Fitting a nanobody to a patch of mixed charge

A surface that mixes acids, bases and greasy side chains poses an awkward chemical problem: a binder has to cover the nonpolar parts while finding partners for the polar groups it takes away from water. This site, a set of helices and neighboring loops, belongs to a Bacteroidota protein annotated as a nuclear pore complex subunit, possibly a single domain of it.

The target: MGPLHIAPTVKTPEIVFQAEDQRLVLSGRSIPENAVDFYRPILDWAQGIPEDFKLTVQVQLEYFNTSSSKCLLDLFKRLEQSQSLEVQWYFDADDEDMLEAGEDYDHIVNVPFKFVEIDPEA

The starting nanobody: QVQLVESGGGLVQPGGSLRLSCAASGIIIDDAILGWYRQAPGKQRELVARSFTEDSTLYADSVKGRFTISRDNDKSTVYLQMNSLKPEDTAVYYCNIIYDPPATSRRVRSWGQGTQVTVSS

The two are predicted to dock like this:
Amino acid sequence: MGPLHIAPTVKTPEIVFQAEDQRLVLSGRSIPENAVDFYRPILDWAQGIPEDFKLTVQVQLEYFNTSSSKCLLDLFKRLEQSQSLEVQWYFDADDEDMLEAGEDYDHIVNVPFKFVEIDPEA
Amino acid sequence: QVQLVESGGGLVQPGGSLRLSCAASGIIIDDAILGWYRQAPGKQRELVARSFTEDSTLYADSVKGRFTISRDNDKSTVYLQMNSLKPEDTAVYYCNIIYDPPATSRRVRSWGQGTQVTVSS
Repeated sequence: MGPLHIAPTVKTPEIVFQAEDQRLVLSGRSIPENAVDFYRPILDWAQGIPEDFKLTVQVQLEYFNTSSSKCLLDLFKRLEQSQSLEVQWYFDADDEDMLEAGEDYDHIVNVPFKFVEIDPEA
Repeated sequence: QVQLVESGGGLVQPGGSLRLSCAASGIIIDDAILGWYRQAPGKQRELVARSFTEDSTLYADSVKGRFTISRDNDKSTVYLQMNSLKPEDTAVYYCNIIYDPPATSRRVRSWGQGTQVTVSS
């Protein structure tokens, strides 16, 4: 697996592949002005994943714009070919929109989703 | 300002068909995520269909195989073709669009006013 590390900005999330844990983590805000350009290296990285590679994807986004939503769909569809993929979708307990977004992906793509509720008090 | 106006609802017998339309103004729907929701009396509003792209759609299990969401980008219109209608499909149907307005960084949802569909003998 190749490395992947994208530092966060005010408008773009941190993307980190943690090779020791076989884990891809997306965190922060995803509101890029050009989502296709931002997500292209992530999608290219995903193209190199071996079919038998076990990968966990943790999506810990605070929120995202519509163009990012489509790029995330493309990412999950690219990863759908992996035999051992799990998506862990994090959402604040009071964020019904984030939960619904994860549920939409779960229904569209053939990938197991685990929904992780974040307690605002924590 | 985005406005969504649903039409095409009405009274229909079980087994019948209806086509709902949602005319969008103030937005180019080409890149939007489109949806239809419904709310029956005494129930929570539920997602019926969503379209991310022409090739990526989802449907509630209760309507899968009977309902089809589609779009006409040139007319800025979202459709819901409803076939083999059942009394359980009786509800107010709402059009929904998710998009990125130019002035804000967050995606925004816009809703129509709803159109009544009644399926009864």

All structures and effects here were computed, and none was measured by experiment. Numbering runs sequentially along each chain, without an antibody scheme. Each mutant was compared with the parent, the best design up to that point.

At the start, the binder's CDR1 touched target Thr66 and Lys70. CDR2 lay against the helices around target Leu73, Asp104 and Ile108, while CDR3 followed target Tyr63 to Ser67.

Binding under isoleucine 33 to lysine and arginine 106 to serine was predicted to be impaired. In CDR1, Lys33 traded packing on target Thr66 for a salt bridge to target Asp104. In CDR3, Ser106 only grazed target Tyr63, where arginine had packed. Binder Asp31 and Arg107 also lost contacts, so the new ion pair may have cost more than it repaid.

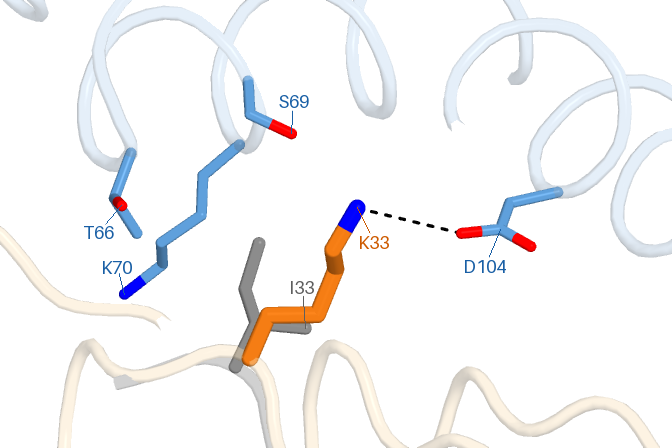
Isoleucine 33 to lysine near target Thr66 and Asp104, with the old side chain gray, the new one orange and target residues blue. Throughout, dashed lines are the polar contacts of just the one model drawn; the description keeps to bonds found in a majority of the models.

With tyrosine 99 to arginine, aspartate 100 to tryptophan and arginine 109 to phenylalanine, the binder was predicted to hold the target far less firmly. This CDR3 mutant had no reliable pose. In the parent, Asp100 hydrogen bonded to target Thr66 and Ser67, and Arg109 paired with target Asp97 and Glu100. Aromatic rings could hardly reproduce those bonds, though the blame could not be divided.

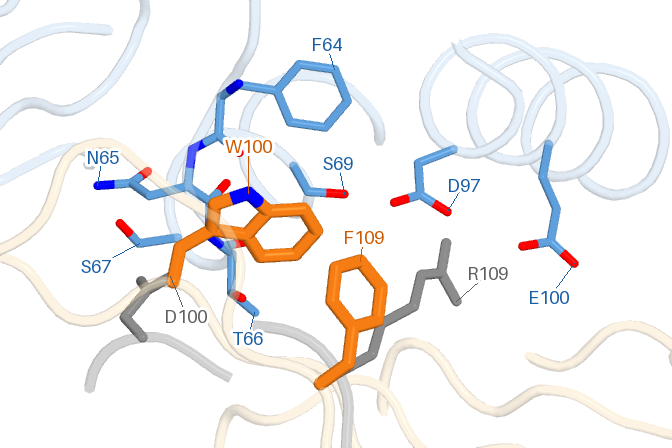
Aspartate 100 to tryptophan and arginine 109 to phenylalanine, laid onto the parent's pose near target Thr66, Ser67, Asp97 and Glu100.

In the mutant combining arginine 106 to glutamate, arginine 107 to glutamine and arginine 109 to glutamate, predicted recognition improved over the parent. Glu106 left target Tyr63 to pair with target Arg29 and pack on Ile31. Gln107 exchanged packing for hydrogen bonds with target Tyr63 and Thr66, and binder Ser105 gained a backbone bond to target Asn65. This polar fit apparently outweighed several losses, including the salt bridges of Arg109. The mutant became the parent.

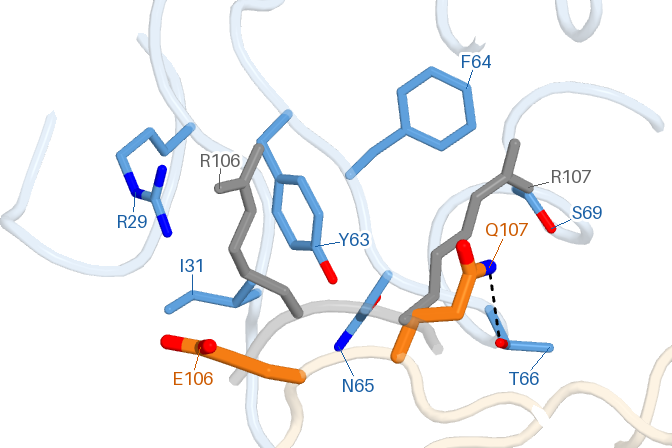
Arginine 107 to glutamine and arginine 106 to glutamate near target Arg29, Ile31, Tyr63 and Thr66.

With aspartate 55 to asparagine and leucine 58 to phenylalanine, both in CDR2, modelled binding came out far weaker than for the parent. Position 55 lost only a glancing contact with target Lys77. Leu58 had packed on target Asp104 and Ile108, whereas Phe58 rested on target His107, suggesting that the ring fitted poorly in leucine's place.

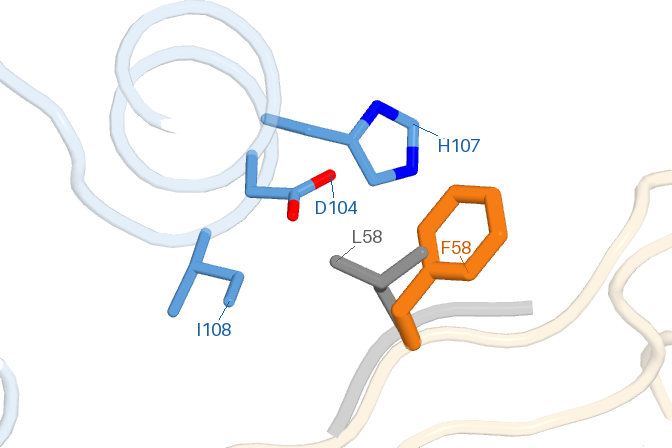
Leucine 58 to phenylalanine beside target Asp104, His107 and Ile108.

Binding under alanine 32 to serine, glutamate 106 to glycine and glutamine 107 to arginine was predicted to be badly impaired. Ser32, like alanine, just brushed target Lys70. Gly106 gave up target Arg29 and Ile31, while Arg107 kept the backbone bond to target Tyr63 but lost the bond to Thr66. Binder Ser105 also let go of target Asn65, undoing much of the new CDR3 network.

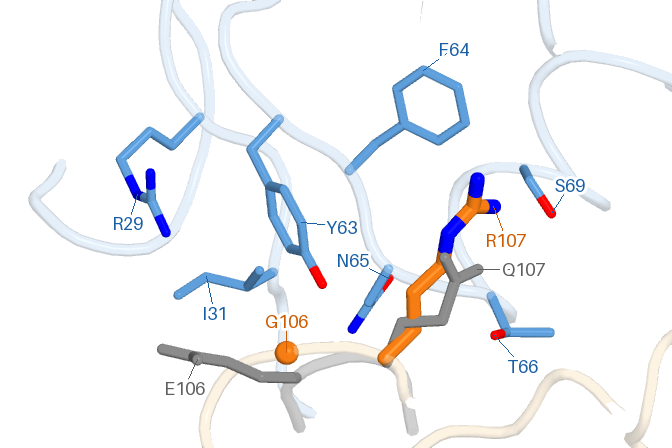
Glutamine 107 to arginine and glutamate 106 to glycine near target Arg29, Ile31, Tyr63 and Thr66.

With isoleucine 33 to valine, arginine 50 to serine and tyrosine 99 to tryptophan, the predicted hold was much looser, and the pose uncertain. In the parent, Ile33 packed on target Thr66, which Tyr99 only grazed, and Arg50 paired with target Asp104. A short, neutral serine could not form that salt bridge, making it one plausible cause.

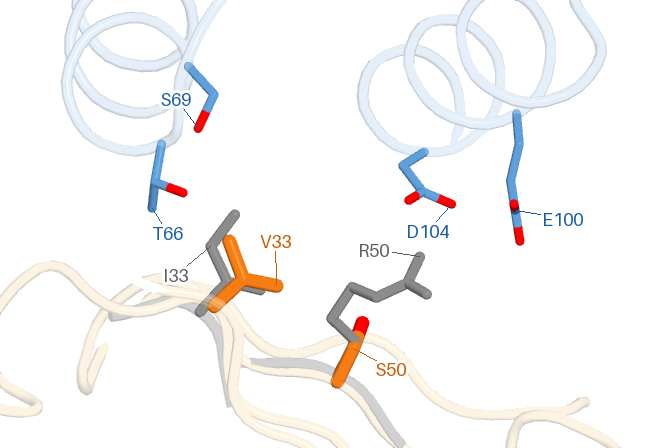
Isoleucine 33 to valine and arginine 50 to serine, laid onto the parent's pose near target Thr66, Glu100 and Asp104.

In the aspartate 55 to tryptophan mutant, predicted recognition was poorer than in the parent. Aspartate had made slight contact with target Lys77, and tryptophan found no lasting partner. The contacts explained little, although an acid near a lysine may have helped from a distance.

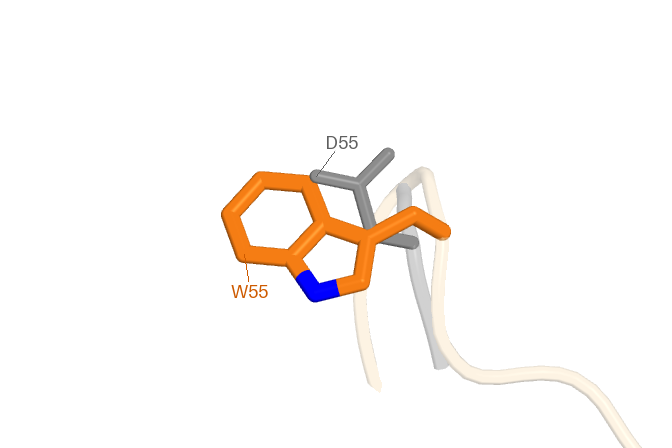
Aspartate 55 to tryptophan, with no target residue close enough to be drawn.

With alanine 32 to leucine, computed binding came out weaker than for the parent. Both residues merely skimmed target Lys70. The extra bulk bought no packing at this CDR1 position, but the contacts did not reveal why it hurt.

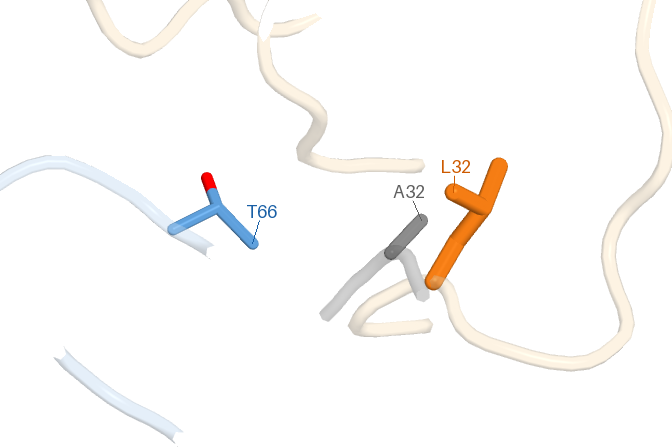
Alanine 32 to leucine near target Thr66.

Binding under aspartate 30 to asparagine, isoleucine 33 to glutamate and leucine 58 to threonine was predicted to suffer greatly, with no trustworthy pose. The parent's Asp30 bound target Lys70 through the backbone, which asparagine could in principle also do. The likelier trouble was making two nonpolar contacts polar: binder Ile33 on target Thr66, and binder Leu58 on target Asp104 and Ile108.

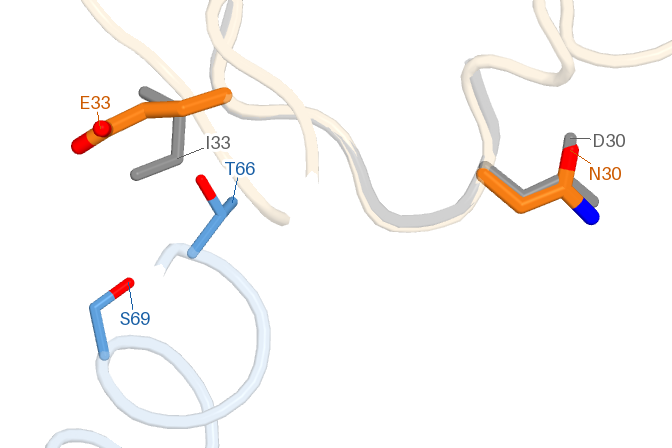
Isoleucine 33 to glutamate and aspartate 30 to asparagine, laid onto the parent's pose near target Thr66 and Ser69.

With arginine 50 to phenylalanine, serine 56 to phenylalanine and serine 105 to threonine, the binder was expected to grip far less firmly. Phe56 replaced a hydrogen bond to target Lys77 with packing on target Leu73, Lys77 and Ile108, and Thr105 added contacts with target Ile31 and Glu33. However, Phe50 lost the salt bridge to target Asp104, and binder Phe52 and Leu58 changed partners. The disturbance to CDR2 probably outweighed the additions.

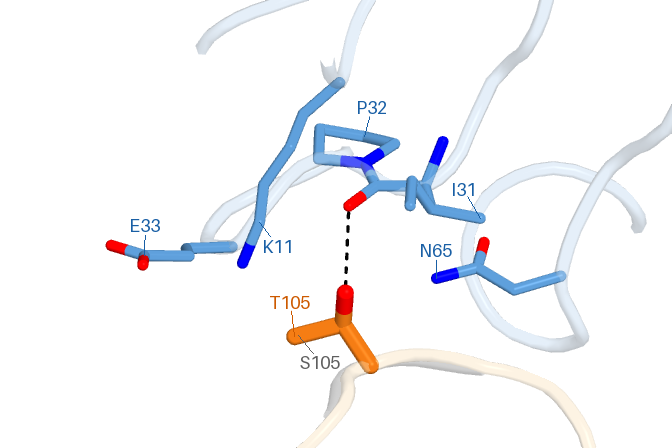
Serine 105 to threonine near target Ile31, Glu33 and Asn65.

In the mutant with serine 56 to alanine and proline 101 to aspartate, predicted recognition was better than in the parent. Ala56 gave up the hydrogen bond to target Lys77 and lightly touched target Leu73 and Ile108, while CDR3 position 101 had no stable contact before or after. The contacts did not account for the gain, and both mutations were carried forward.

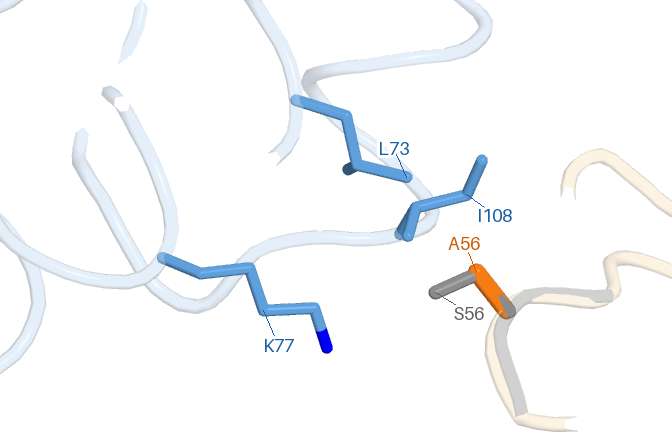
Serine 56 to alanine near target Leu73, Lys77 and Ile108.

With alanine 32 to glycine, modelled binding came out stronger than for the parent. Alanine had no persistent contact in that parent, but Gly32 made a backbone hydrogen bond to target Lys70, and binder Asp30 regained one too. Glycine's small size and flexibility probably let CDR1 settle against the lysine. This mutant became the parent.

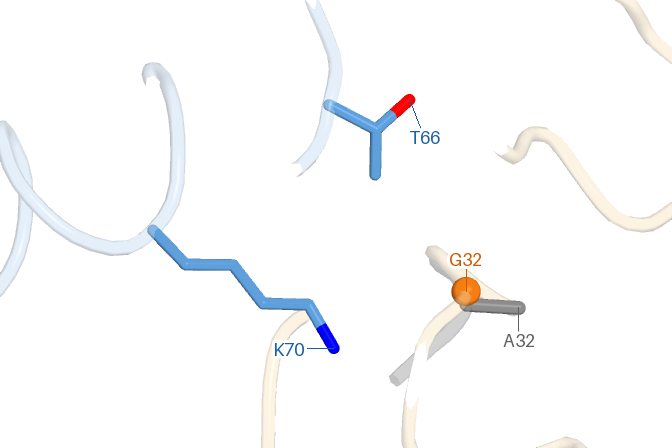
Alanine 32 to glycine near target Thr66 and Lys70.

Binding under alanine 56 to serine, serine 105 to glycine and glutamate 106 to proline was predicted to be impaired. Ser56 did not recover its bond to target Lys77, while Gly105 preserved the backbone bond to target Asn65. The clearest change was at binder position 106: glutamate, by now without its salt bridge, had still packed on target Ile31, and proline did not.

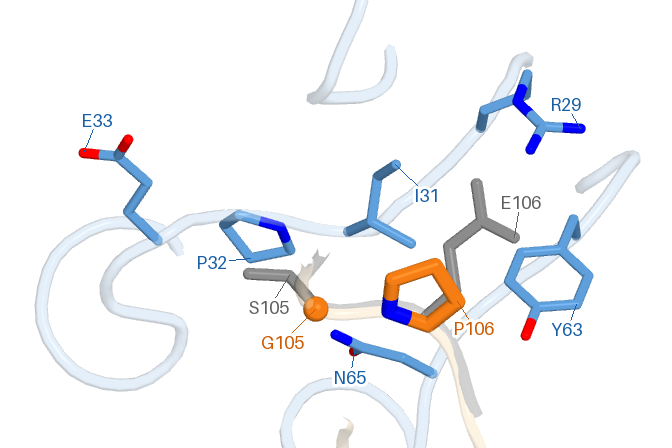
Glutamate 106 to proline and serine 105 to glycine near target Ile31, Tyr63 and Asn65.

With isoleucine 33 to leucine, aspartate 100 to glycine and serine 105 to aspartate, the predicted hold was far weaker, and no dependable pose emerged. The parent used all three positions to contact target Asn65 to Ser67. Glycine removed the carboxylate of binder Asp100, which had bonded to target Thr66 and Ser67, a likely but not isolated cause.

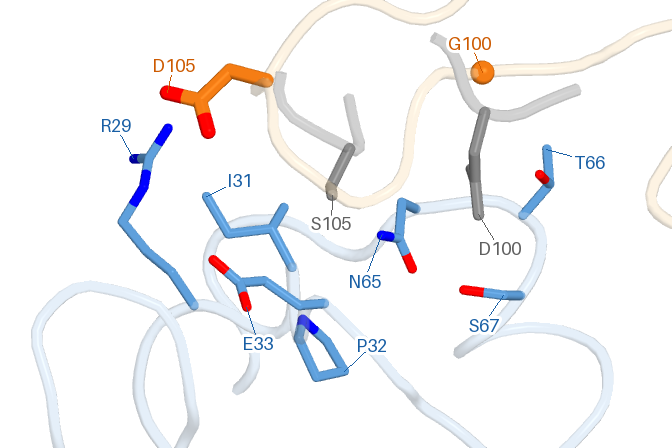
Aspartate 100 to glycine and serine 105 to aspartate, laid onto the parent's pose near target Asn65, Thr66 and Ser67.

In the mutant with leucine 58 to histidine and glutamine 107 to tryptophan, predicted recognition was far poorer than in the parent. His58 kept leucine's packing and added hydrogen bonds to target Asp104 and His107. Trp107 packed on target Tyr63 but lost glutamine's bond to target Thr66, and binder Phe52 lost a backbone bond to target Lys70. Those losses may have mattered more than the gains.

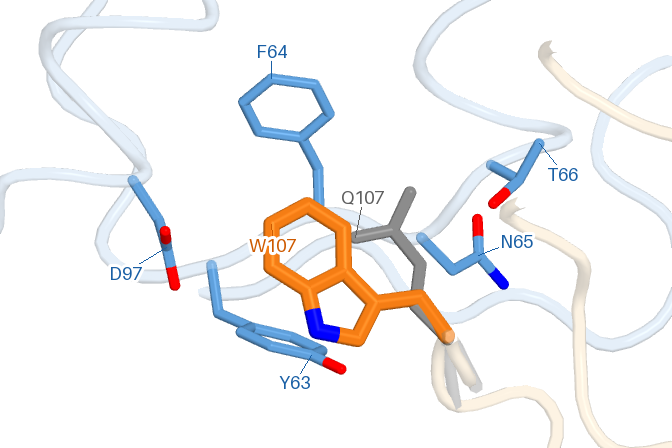
Glutamine 107 to tryptophan near target Tyr63 and Thr66.

The best design overall was the Gly32 mutant, which also carried Ala56, Asp101, Glu106, Gln107 and Glu109. It was predicted to bind far better than the start, with a confidently modelled interface.

Its sequence: QVQLVESGGGLVQPGGSLRLSCAASGIIIDDGILGWYRQAPGKQRELVARSFTEDATLYADSVKGRFTISRDNDKSTVYLQMNSLKPEDTAVYYCNIIYDDPATSEQVESWGQGTQVTVSS

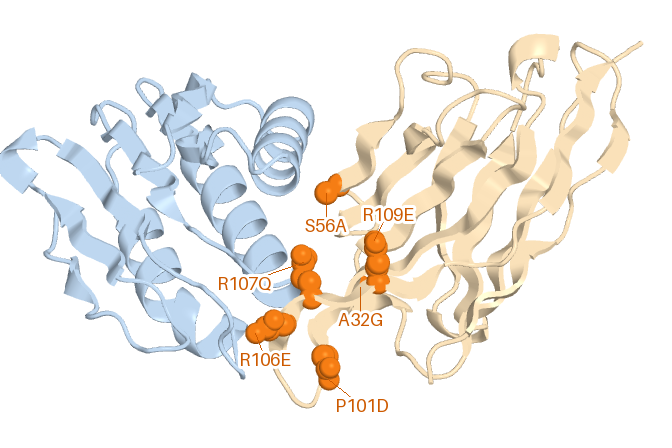
The final complex, with the target pale blue, the binder pale orange and side chains that differ from the start as orange spheres.

The predictions favored a polar CDR3 fitted to target Tyr63 to Ser67, with binder Asp100 and Gln107 making hydrogen bonds, the backbone of Ser105 meeting target Asn65, and Glu106 resting on target Ile31. In CDR1, they favored glycine at 32, for backbone bonding to target Lys70, and isoleucine at 33 against target Thr66. In CDR2, they favored Arg50 opposite target Glu100 and Asp104, a small residue at 56, and nonpolar Phe52 and Leu58 over target Asp104 and Ile108. Most of these preferences were inferred from contacts and grouped mutations, and Phe52 was never varied.

The changes to avoid, by these predictions, were added bulk at binder position 32, removal of the charge at Arg50 or Asp100, and new aromatic rings. Every mutant that introduced a ring of that kind fared worse, even when it made new contacts.